The target was a bacterial SEC-C domain-containing protein.

Target sequence: MEKEILLKEIENTNHLNELYQLWNEFKAYLENQPSLLELGQLFGFNYHLQEKFNQLSQLFIQEKKYQESIEFHQDFMNYFKDDKYLCPFYKNLALSYFYQDNDQGISYFQELLERYPYDYEIMDAYFSCLYKQNNLQELKNMIQKHLPLSIEYNIETENIIHHVIELFKAINEEELALQYAQIEKQQNDFGKKKPTKVIKVGRNDPCPCGSGKKYKKCCGK

Starting minibinder: MVERIDVRELLRRNPDLSRFVRMFMRYYIEQLREAGDDEYADEAEDEKERAYRRYRRRRRRRR

Co-folded model of the target and the binder:
């Protein structure tokens, strides 16, 4: 299939078997094990290839095809540089192991978190697996270890912080749930945001309020 | 040498700030700095922060 046509079909296909066949055709264009992150530069950002291959990865799990998922992920990883940008796929491989063999999945999650201690999606999936095992004391211990109360509330952490609050409620840890709920409130107090560093904000620096204006033209008037 | 791409347009086309867009922006800024293009790295950082703030405002309104 011609490359431009293949890229358009990948973008527009949402079913597991069809998207998997398109991956099998696309891999012929992957040479020298690029970083997954380089796909936009190599093939164009308009096709959202990383998102589409992540969708394929998730479809195996959604359809409960765990052995096929493991085989796909092993094949997929052979075509890319082994770096942190594969973590979304490491997460889905770990989930596939977990659904086949809980202990194998848990061990792989622990290995991943030793290498990538701040990958919050891997961390969140690990917590979900501990909850599904009814391993509640380990869940409680691992949340506090990996996501301490000092964690910053931002776009990377908001989903796992919200999920952790619900997990603590579900295991009757109401005091911990309240403590984690305060993280967002303390850092997002009704639109009032304090500068991260108070010593000085340069007059020509971006305004900390998020307007996109220089400080001198916004809050520093 | 790292090519200067139009980061404003990239972020405008991707307002939902998928994980991959966020990972790319951090990676691209690092590459610009390693190549010595701190001027555009600073501009890309500013555009990233503006996009993050727009995303957060939209999410608050939908809640």
């Amino acid at each position: 299939m011609e490359k431009e046509i293949l890229l358009k079909e990948i973008e527009n296909t949402n079913h597991l078997n069809e998207l998997y066949q398109l991956w099998n055709e696309f891999k012929a264009y992957l040479e020298n094990q690029p970083s997954l992150l380089e796909l936009g530069q190599l093939f164009g950002f308009n096709y959202h290839l990383q998102e589409k291959f992540n969708q394929l990865s998730q479809l195996f799990i959604q359809e409960k095809k765990y052995q096929e998922s493991i085989e796909f992920h092993q094949d997929f990883m052979n075509y890319f540089k082994d770096d942190k940008y594969l973590c979304p796929f490491y997460k889905n491989l770990a989930l596939s192991y977990f659904y086949q063999d809980n202990d194998q999945g848990i061990s792989y999650f622990q290995e991943l978190l030793e290498r990538y201690p701040y990958d919050y999606e891997i961390m969140d999936a690990y917590f979900s697996c501990l909850y599904k095992q009814n391993n509640l004391q380990e869940l409680k211990n691992m949340i506090q270890k990996h996501l301490p109360l000092s964690i910053e509330y931002n776009i990377e952490t908001e989903n796992i912080i919200h999920h952790v609050i619900e997990l603590f409620k579900a295991i009757n840890e109401e005091e911990l749930a309240l403590q984690y709920a305060q993280i967002e409130k303390q850092q997002n107090d009704f639109g009032k945001k304090k500068p991260t560093k108070v010593i000085k904000v340069g007059r020509n620096d971006p305004c900390p309020c998020g307007s996109g204006k220089k400080y001198k033209k916004c809050c520093g008037k | 040498m790292v090519e200067r791409i139009d980061v404003r347009e990239l972020l405008r086309r991707n307002p939902d700030l998928s994980r991959f867009v966020r990972m790319f922006m951090r990676y691209y800024i690092e590459q610009l700095r390693e190549a010595g293009d701190d001027e555009y790295a600073d501009e890309a950082e500013d555009e990233k922060e503006r996009a993050y703030r727009r995303y957060r405002r939209r999410r608050r309104r939908r809640r």

All structures and binding effects described here were computed predictions, not measurements.

## Mutant 1

The starting binder, the initial reference, received Q31->E, Y40->F and R56->M. Q31 and Y40 had no stable contacts, while R56 grazed target N154 and I155. The set was predicted to be neutral and was not kept. E31 hydrogen-bonded to target Y85, but the binder shifted and its R19 lost a salt bridge to target D119, possibly cancelling the gain.

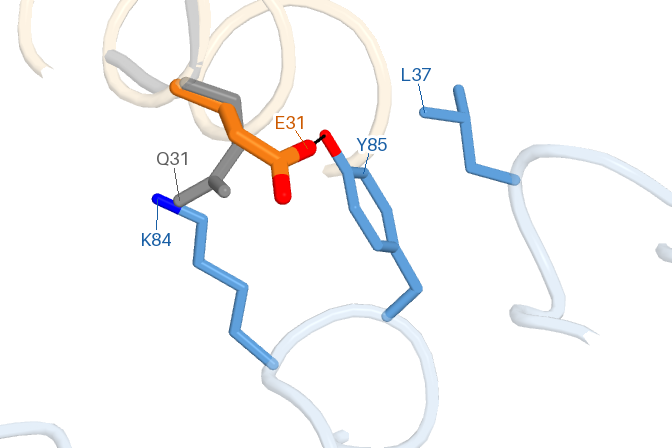
Q31->E, with the old side chain gray, the new one orange, and target L37, K84 and Y85 blue. Dashes in these pictures mark polar contacts in a single prediction; some don't hold up in repeat predictions, and the text doesn't count them.

## Mutant 2

Y52->E replaced a helix 3 ring that rested on target I155. It was predicted to be harmless, and the reference stood. E52 still lay against I155, suggesting that this contact did not require a ring.

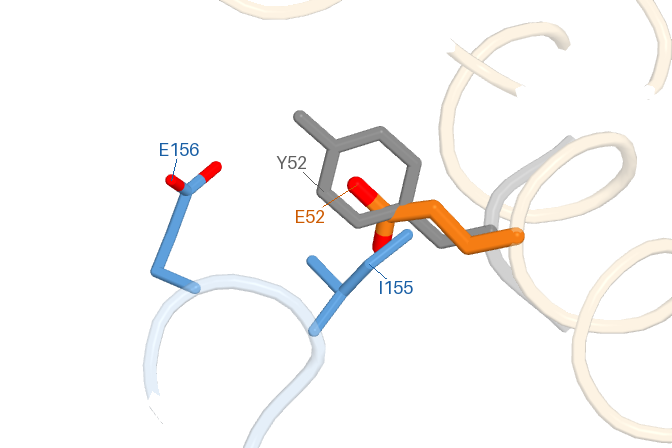
Y52->E beside target I155 and E156.

## Mutant 3

L10->I in helix 1 accompanied V21->I and M23->Q in helix 2. L10 had contacted target F45, V21 had brushed target E51, and M23 had leaned on target Y85. Predicted to be beneficial, this mutant became the reference. I10 grazed target H48, I21 stayed near E51, and Q23 kept the Y85 contact, while binder Y55 gained packing with target E158. These contacts did not clearly explain the improvement.

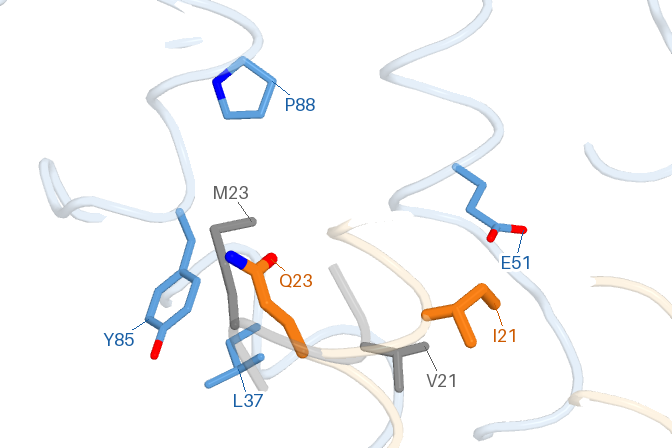
M23->Q and V21->I with target L37, E51, Y85 and P88.

## Mutant 4

The changes were L17->Q, I21->V and R63->I. Loop residue L17 had touched target I155, I21 had skimmed target E51, and terminal R63 had bonded to target Y153 and E184. Together they were predicted to be deleterious and were dropped. Q17 and V21 kept similar contacts, but I63 only brushed target H162, and binder R59 lost its hydrogen bond to target N159. A hydrophobic terminus may have suited this polar patch poorly.

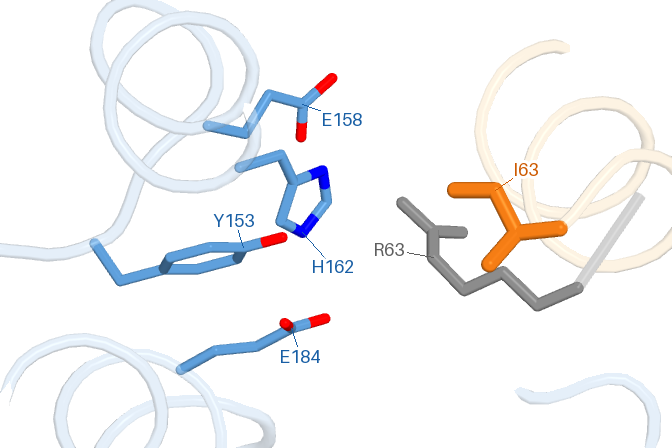
R63->I among target Y153, E158, H162 and E184.

## Mutant 5

Q31->Y altered a helix 2 residue in light contact with target Q41 and F45. The change was predicted to be harmful and was discarded. Y31 settled against target L37 and F45, but the binder moved and its R59 lost the bond to target N159. The bulky ring probably fitted only by displacing the binder.

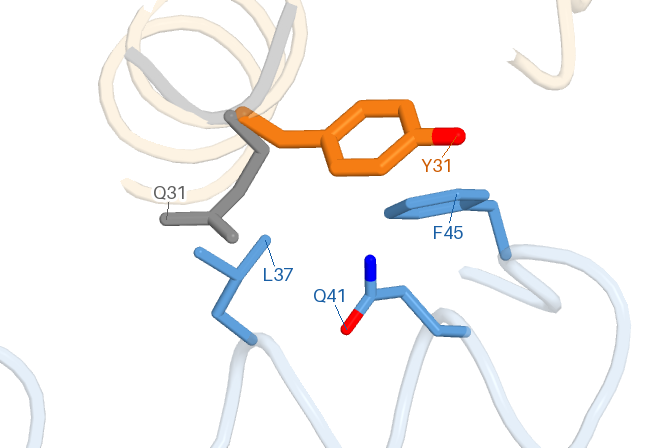
Q31->Y near target L37, Q41 and F45.

## Mutant 6

R63->H replaced the arginine that hydrogen-bonded to target Y153 and formed a salt bridge with target E184. Histidine was predicted to be helpful, giving a new reference. H63 hardly reached E184, while binder S18 and R19 gained packing against target E51 and E121, respectively. Releasing the tail may have let the central interface seat better.

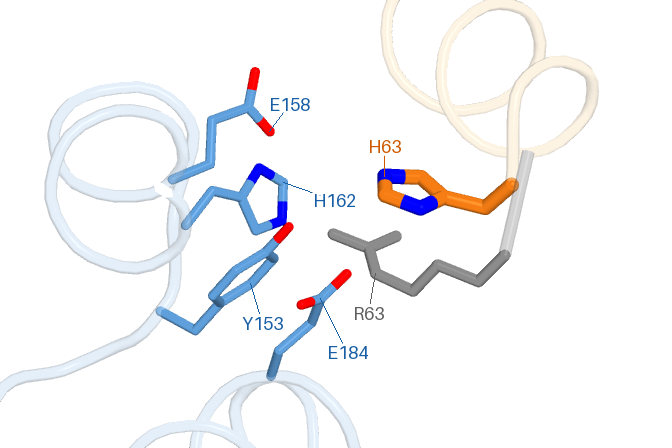
R63->H with target Y153, E158, H162 and E184.

## Mutant 7

L17->W, S18->N and F20->L clustered around the start of helix 2. L17 had touched target I155, S18 had hydrogen-bonded to target E51, and F20 had nestled among target L36, Q50, E51, N54 and P88. The combination was predicted to be strongly deleterious and was rejected. In a shifted pose, W17 still met I155, N18 lost E51, and L20 retained only Q50 and N54. Leucine plausibly underfilled the pocket, though its effect was not isolated.

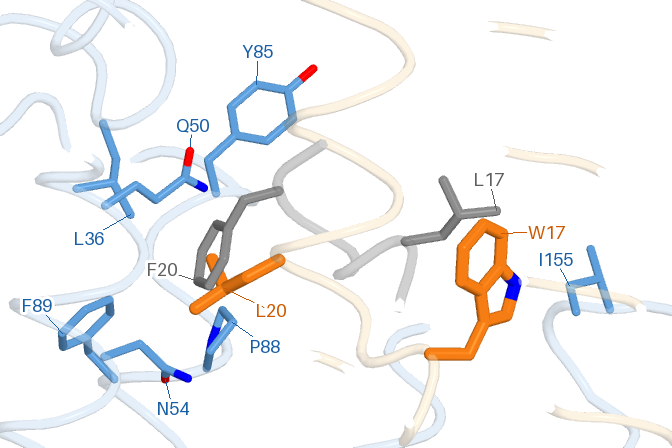
F20->L and L17->W with target residues including L36, Q50, N54, P88 and I155.

## Mutant 8

This mutant combined S18->K, I21->N and F24->Y. S18 and I21 had faced target E51, and F24 in helix 2 had rested on target Q41 and F45. It was predicted to be harmful, leaving the reference in place. K18 and N21 made no lasting contacts, and Y24 hydrogen-bonded to the F45 backbone. The binder shifted, breaking its R26 salt bridge to target E156. Losing the serine bond or accommodating the new hydroxyl could have been responsible.

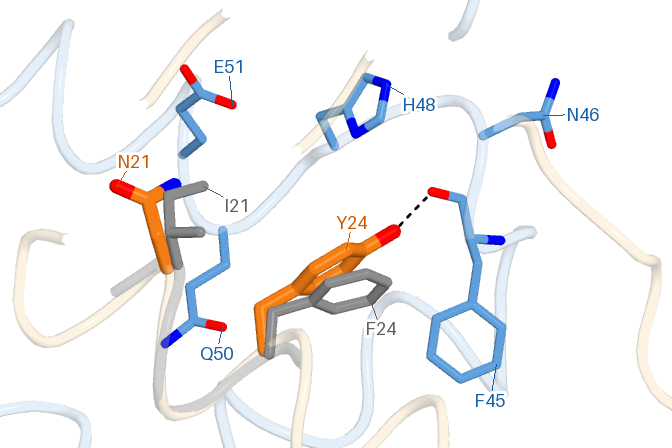
F24->Y and I21->N near target F45, N46, H48, Q50 and E51.

## Mutant 9

I5->D, L17->M and F20->D changed residues that had contacted target F45, I155 and the pocket around L36, respectively. These changes were predicted to be severely harmful and were abandoned. No reliable binding arrangement emerged, so new contacts could not be assigned. Replacing hydrophobic side chains with aspartate was a likely cause, since charge is costly to bury, especially beside the acidic target E51.

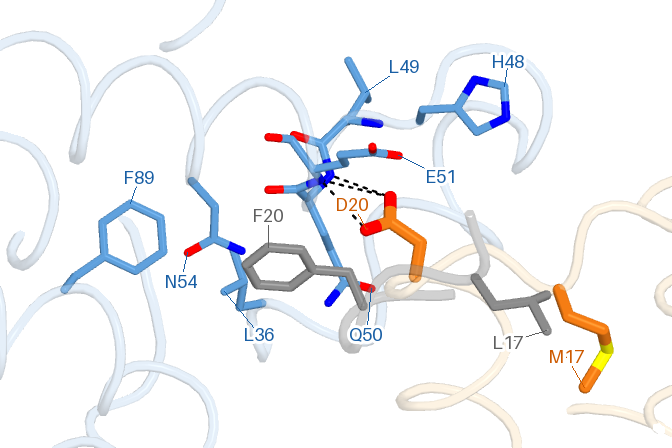
F20->D and L17->M with target residues including L36, Q50, E51 and N54.

## Mutant 10

R13->F and N14->G came with F20->Y. R13 had grazed target H48, N14 had grazed target H48 and E51, and F20 had filled its pocket. The trio was predicted to be deleterious and was not adopted. F13 lay on target F45 and N46 and bonded through its backbone to H48, G14 made no stable contact, and Y20 lost target L36. The added hydroxyl or a more flexible loop may have outweighed the gains.

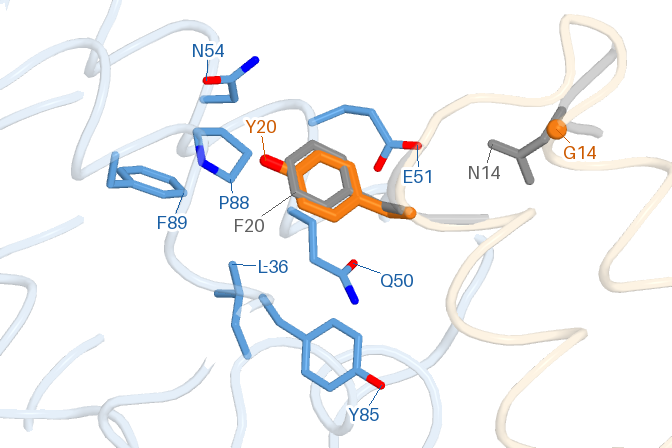
F20->Y and N14->G with target residues including L36, Q50, E51, N54 and P88.

## Mutant 11

Q23->L, F24->M and R60->I were made together. Q23 had touched target Y85, F24 had spanned target Q41 and F45, and R60 had lacked a partner. The mutant was predicted to be highly deleterious and was set aside. L23 kept Y85, M24 held only F45, and I60 stayed free. As the binder moved, its I10 left F45, suggesting that the F24 ring had helped set the pose.

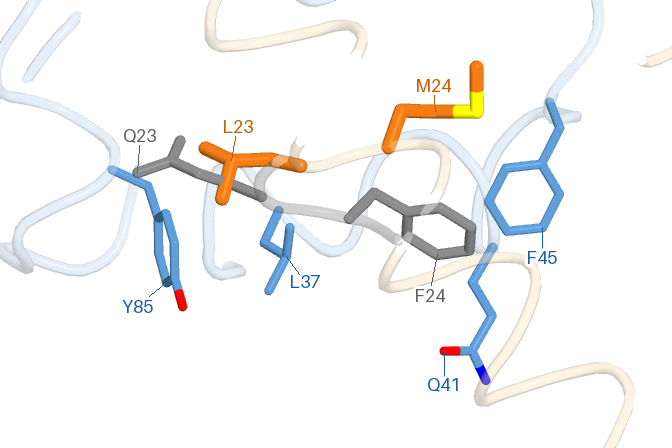
F24->M and Q23->L beside target L37, Q41, F45 and Y85.

## Mutant 12

Here the changes were I10->W, I21->R and H63->N. In the reference, I10 rested on target F45, while I21 and H63 skimmed target E51 and E184, respectively. Predicted to be harmful, the set was dropped. W10 hydrogen-bonded to target H48, R21 paired with E51, and N63 bonded to E184. However, the pose shifted, separating binder F20 from target L36 and binder F24 from target Q41. The new polar bonds apparently did not repay that lost packing.

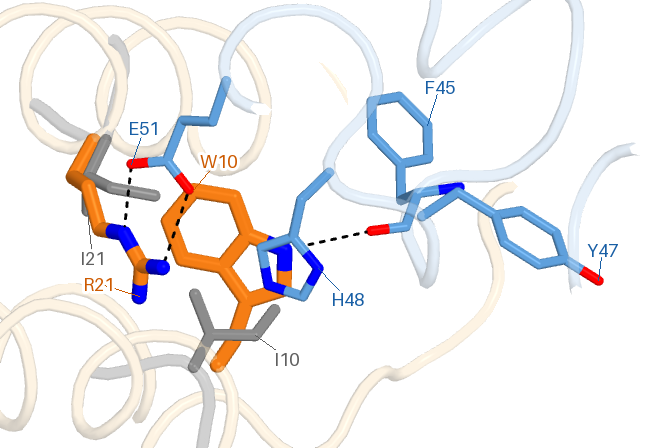
I10->W and I21->R with target F45, Y47, H48 and E51.

## Mutant 13

R56->M alone replaced the helix 3 arginine that brushed target N154 and I155. It was predicted to be neutral and was not retained. M56 only grazed target E158, consistent with a peripheral position.

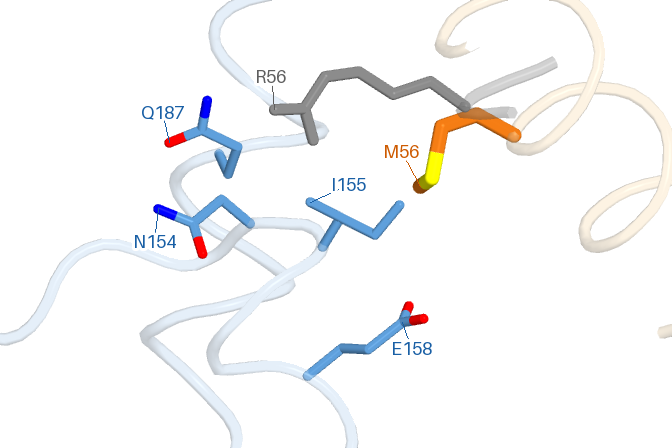
R56->M near target N154, I155, E158 and Q187.

## Mutant 14

R19->K joined Y55->I and R60->Y. R19 had formed salt bridges with target D119 and E121 and leaned on target P88. Y55 had contacted target I155 and hydrogen-bonded to target E158, while R60 had been free. This combination was predicted to be very harmful and was rejected. In the altered pose, K19 kept the salt bridges but lost P88, I55 scarcely reached I155, and Y60 grazed target Y153. Side-chain shape therefore seemed to matter beyond charge, although no change was isolated.

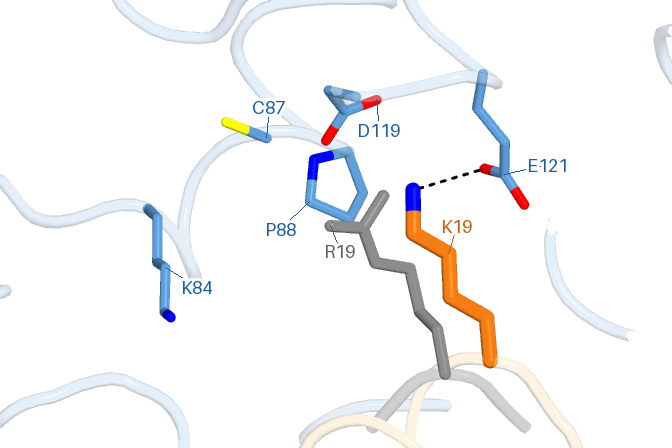
R19->K among target K84, C87, P88, D119 and E121.

## Mutant 15

R13->A and D46->A were combined with R56->M. R13 had lightly touched target H48, D46 in helix 3 had lacked stable contacts, and R56 had skimmed target N154 and I155. The changes were predicted to be beneficial and were carried forward. The A13 backbone bonded to H48 and binder N14 bonded to the target F45 backbone, although binder Y55 lost its bond to target E158. A46 stayed free and M56 grazed E158. Since R56->M alone had made little difference, the alanines probably contributed, perhaps by letting the end of helix 1 sit closer.

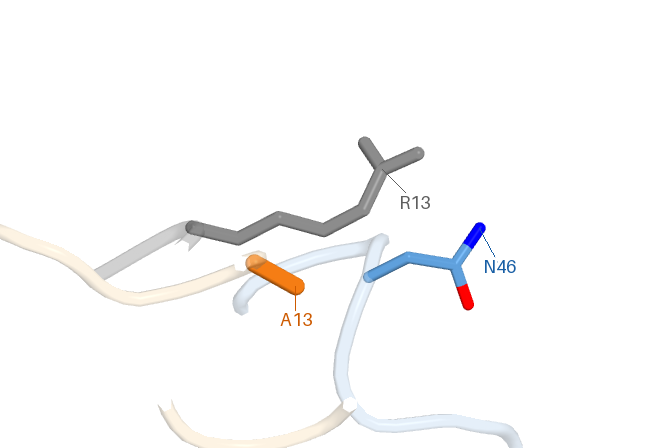
R13->A beside target N46.

## Mutant 16

R62->E reversed the charge of a helix 3 residue with no persistent target contact. The reversal was predicted to be neutral, so the reference remained. E62 also found no partner, which likely explained the tolerance.

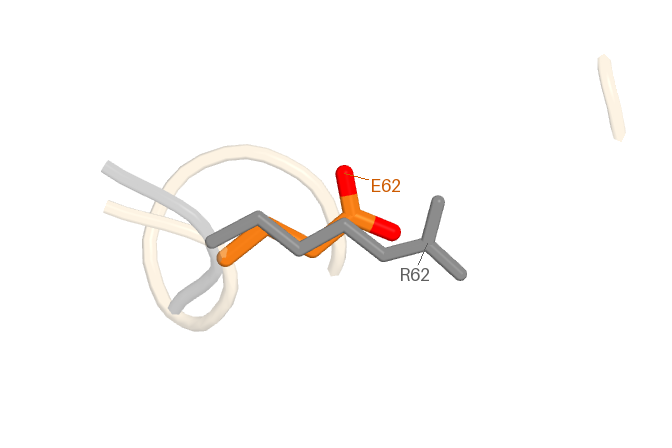
R62->E, with no target residue near enough to show.

## What the predictions favored

Mutant 15 was the best design, with a large predicted improvement over the start. It carried L10->I, R13->A, V21->I, M23->Q, D46->A, R56->M and R63->H.

Final sequence: MVERIDVREILRANPDLSRFIRQFMRYYIEQLREAGDDEYADEAEAEKERAYRRYMRRRRRRH

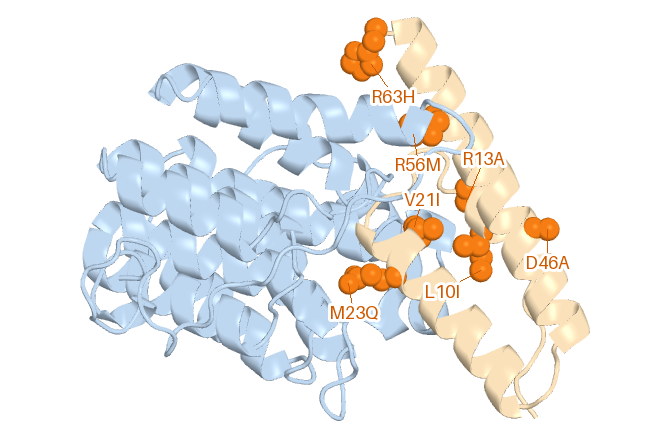
The final complex, with the target pale blue, the binder pale orange and side chains that differ from the start as orange spheres.

The predictions favored a hydrophobic center, with binder F20 in the pocket formed by target L36, Q50, E51, N54, P88 and F89, and binder I10, F24 and Y27 covering the patch around target L37, Q41 and F45. Beside it, they favored compact binder residues able to hydrogen-bond: A13 through its backbone to target H48, N14 to the target F45 backbone, and S18 to target E51.

Arginines suited the target's acidic surface, with binder R19 meeting target D119 and E121, R22 and R26 meeting target E156, and R59 meeting target E158. Binder Y52 and Y55 covered target I155, though the ring at 52 appeared dispensable. Binder positions 56 and 62 also tolerated change, and histidine was preferred to arginine at 63.

The predictions disfavored tyrosine at binder position 31 and every mutant that replaced S18, R19, F20, F24 or Y55, although those replacements always came with other changes. Overall, they favored preserving the phenylalanine packing and avoiding extra contacts that pushed the binder out of position.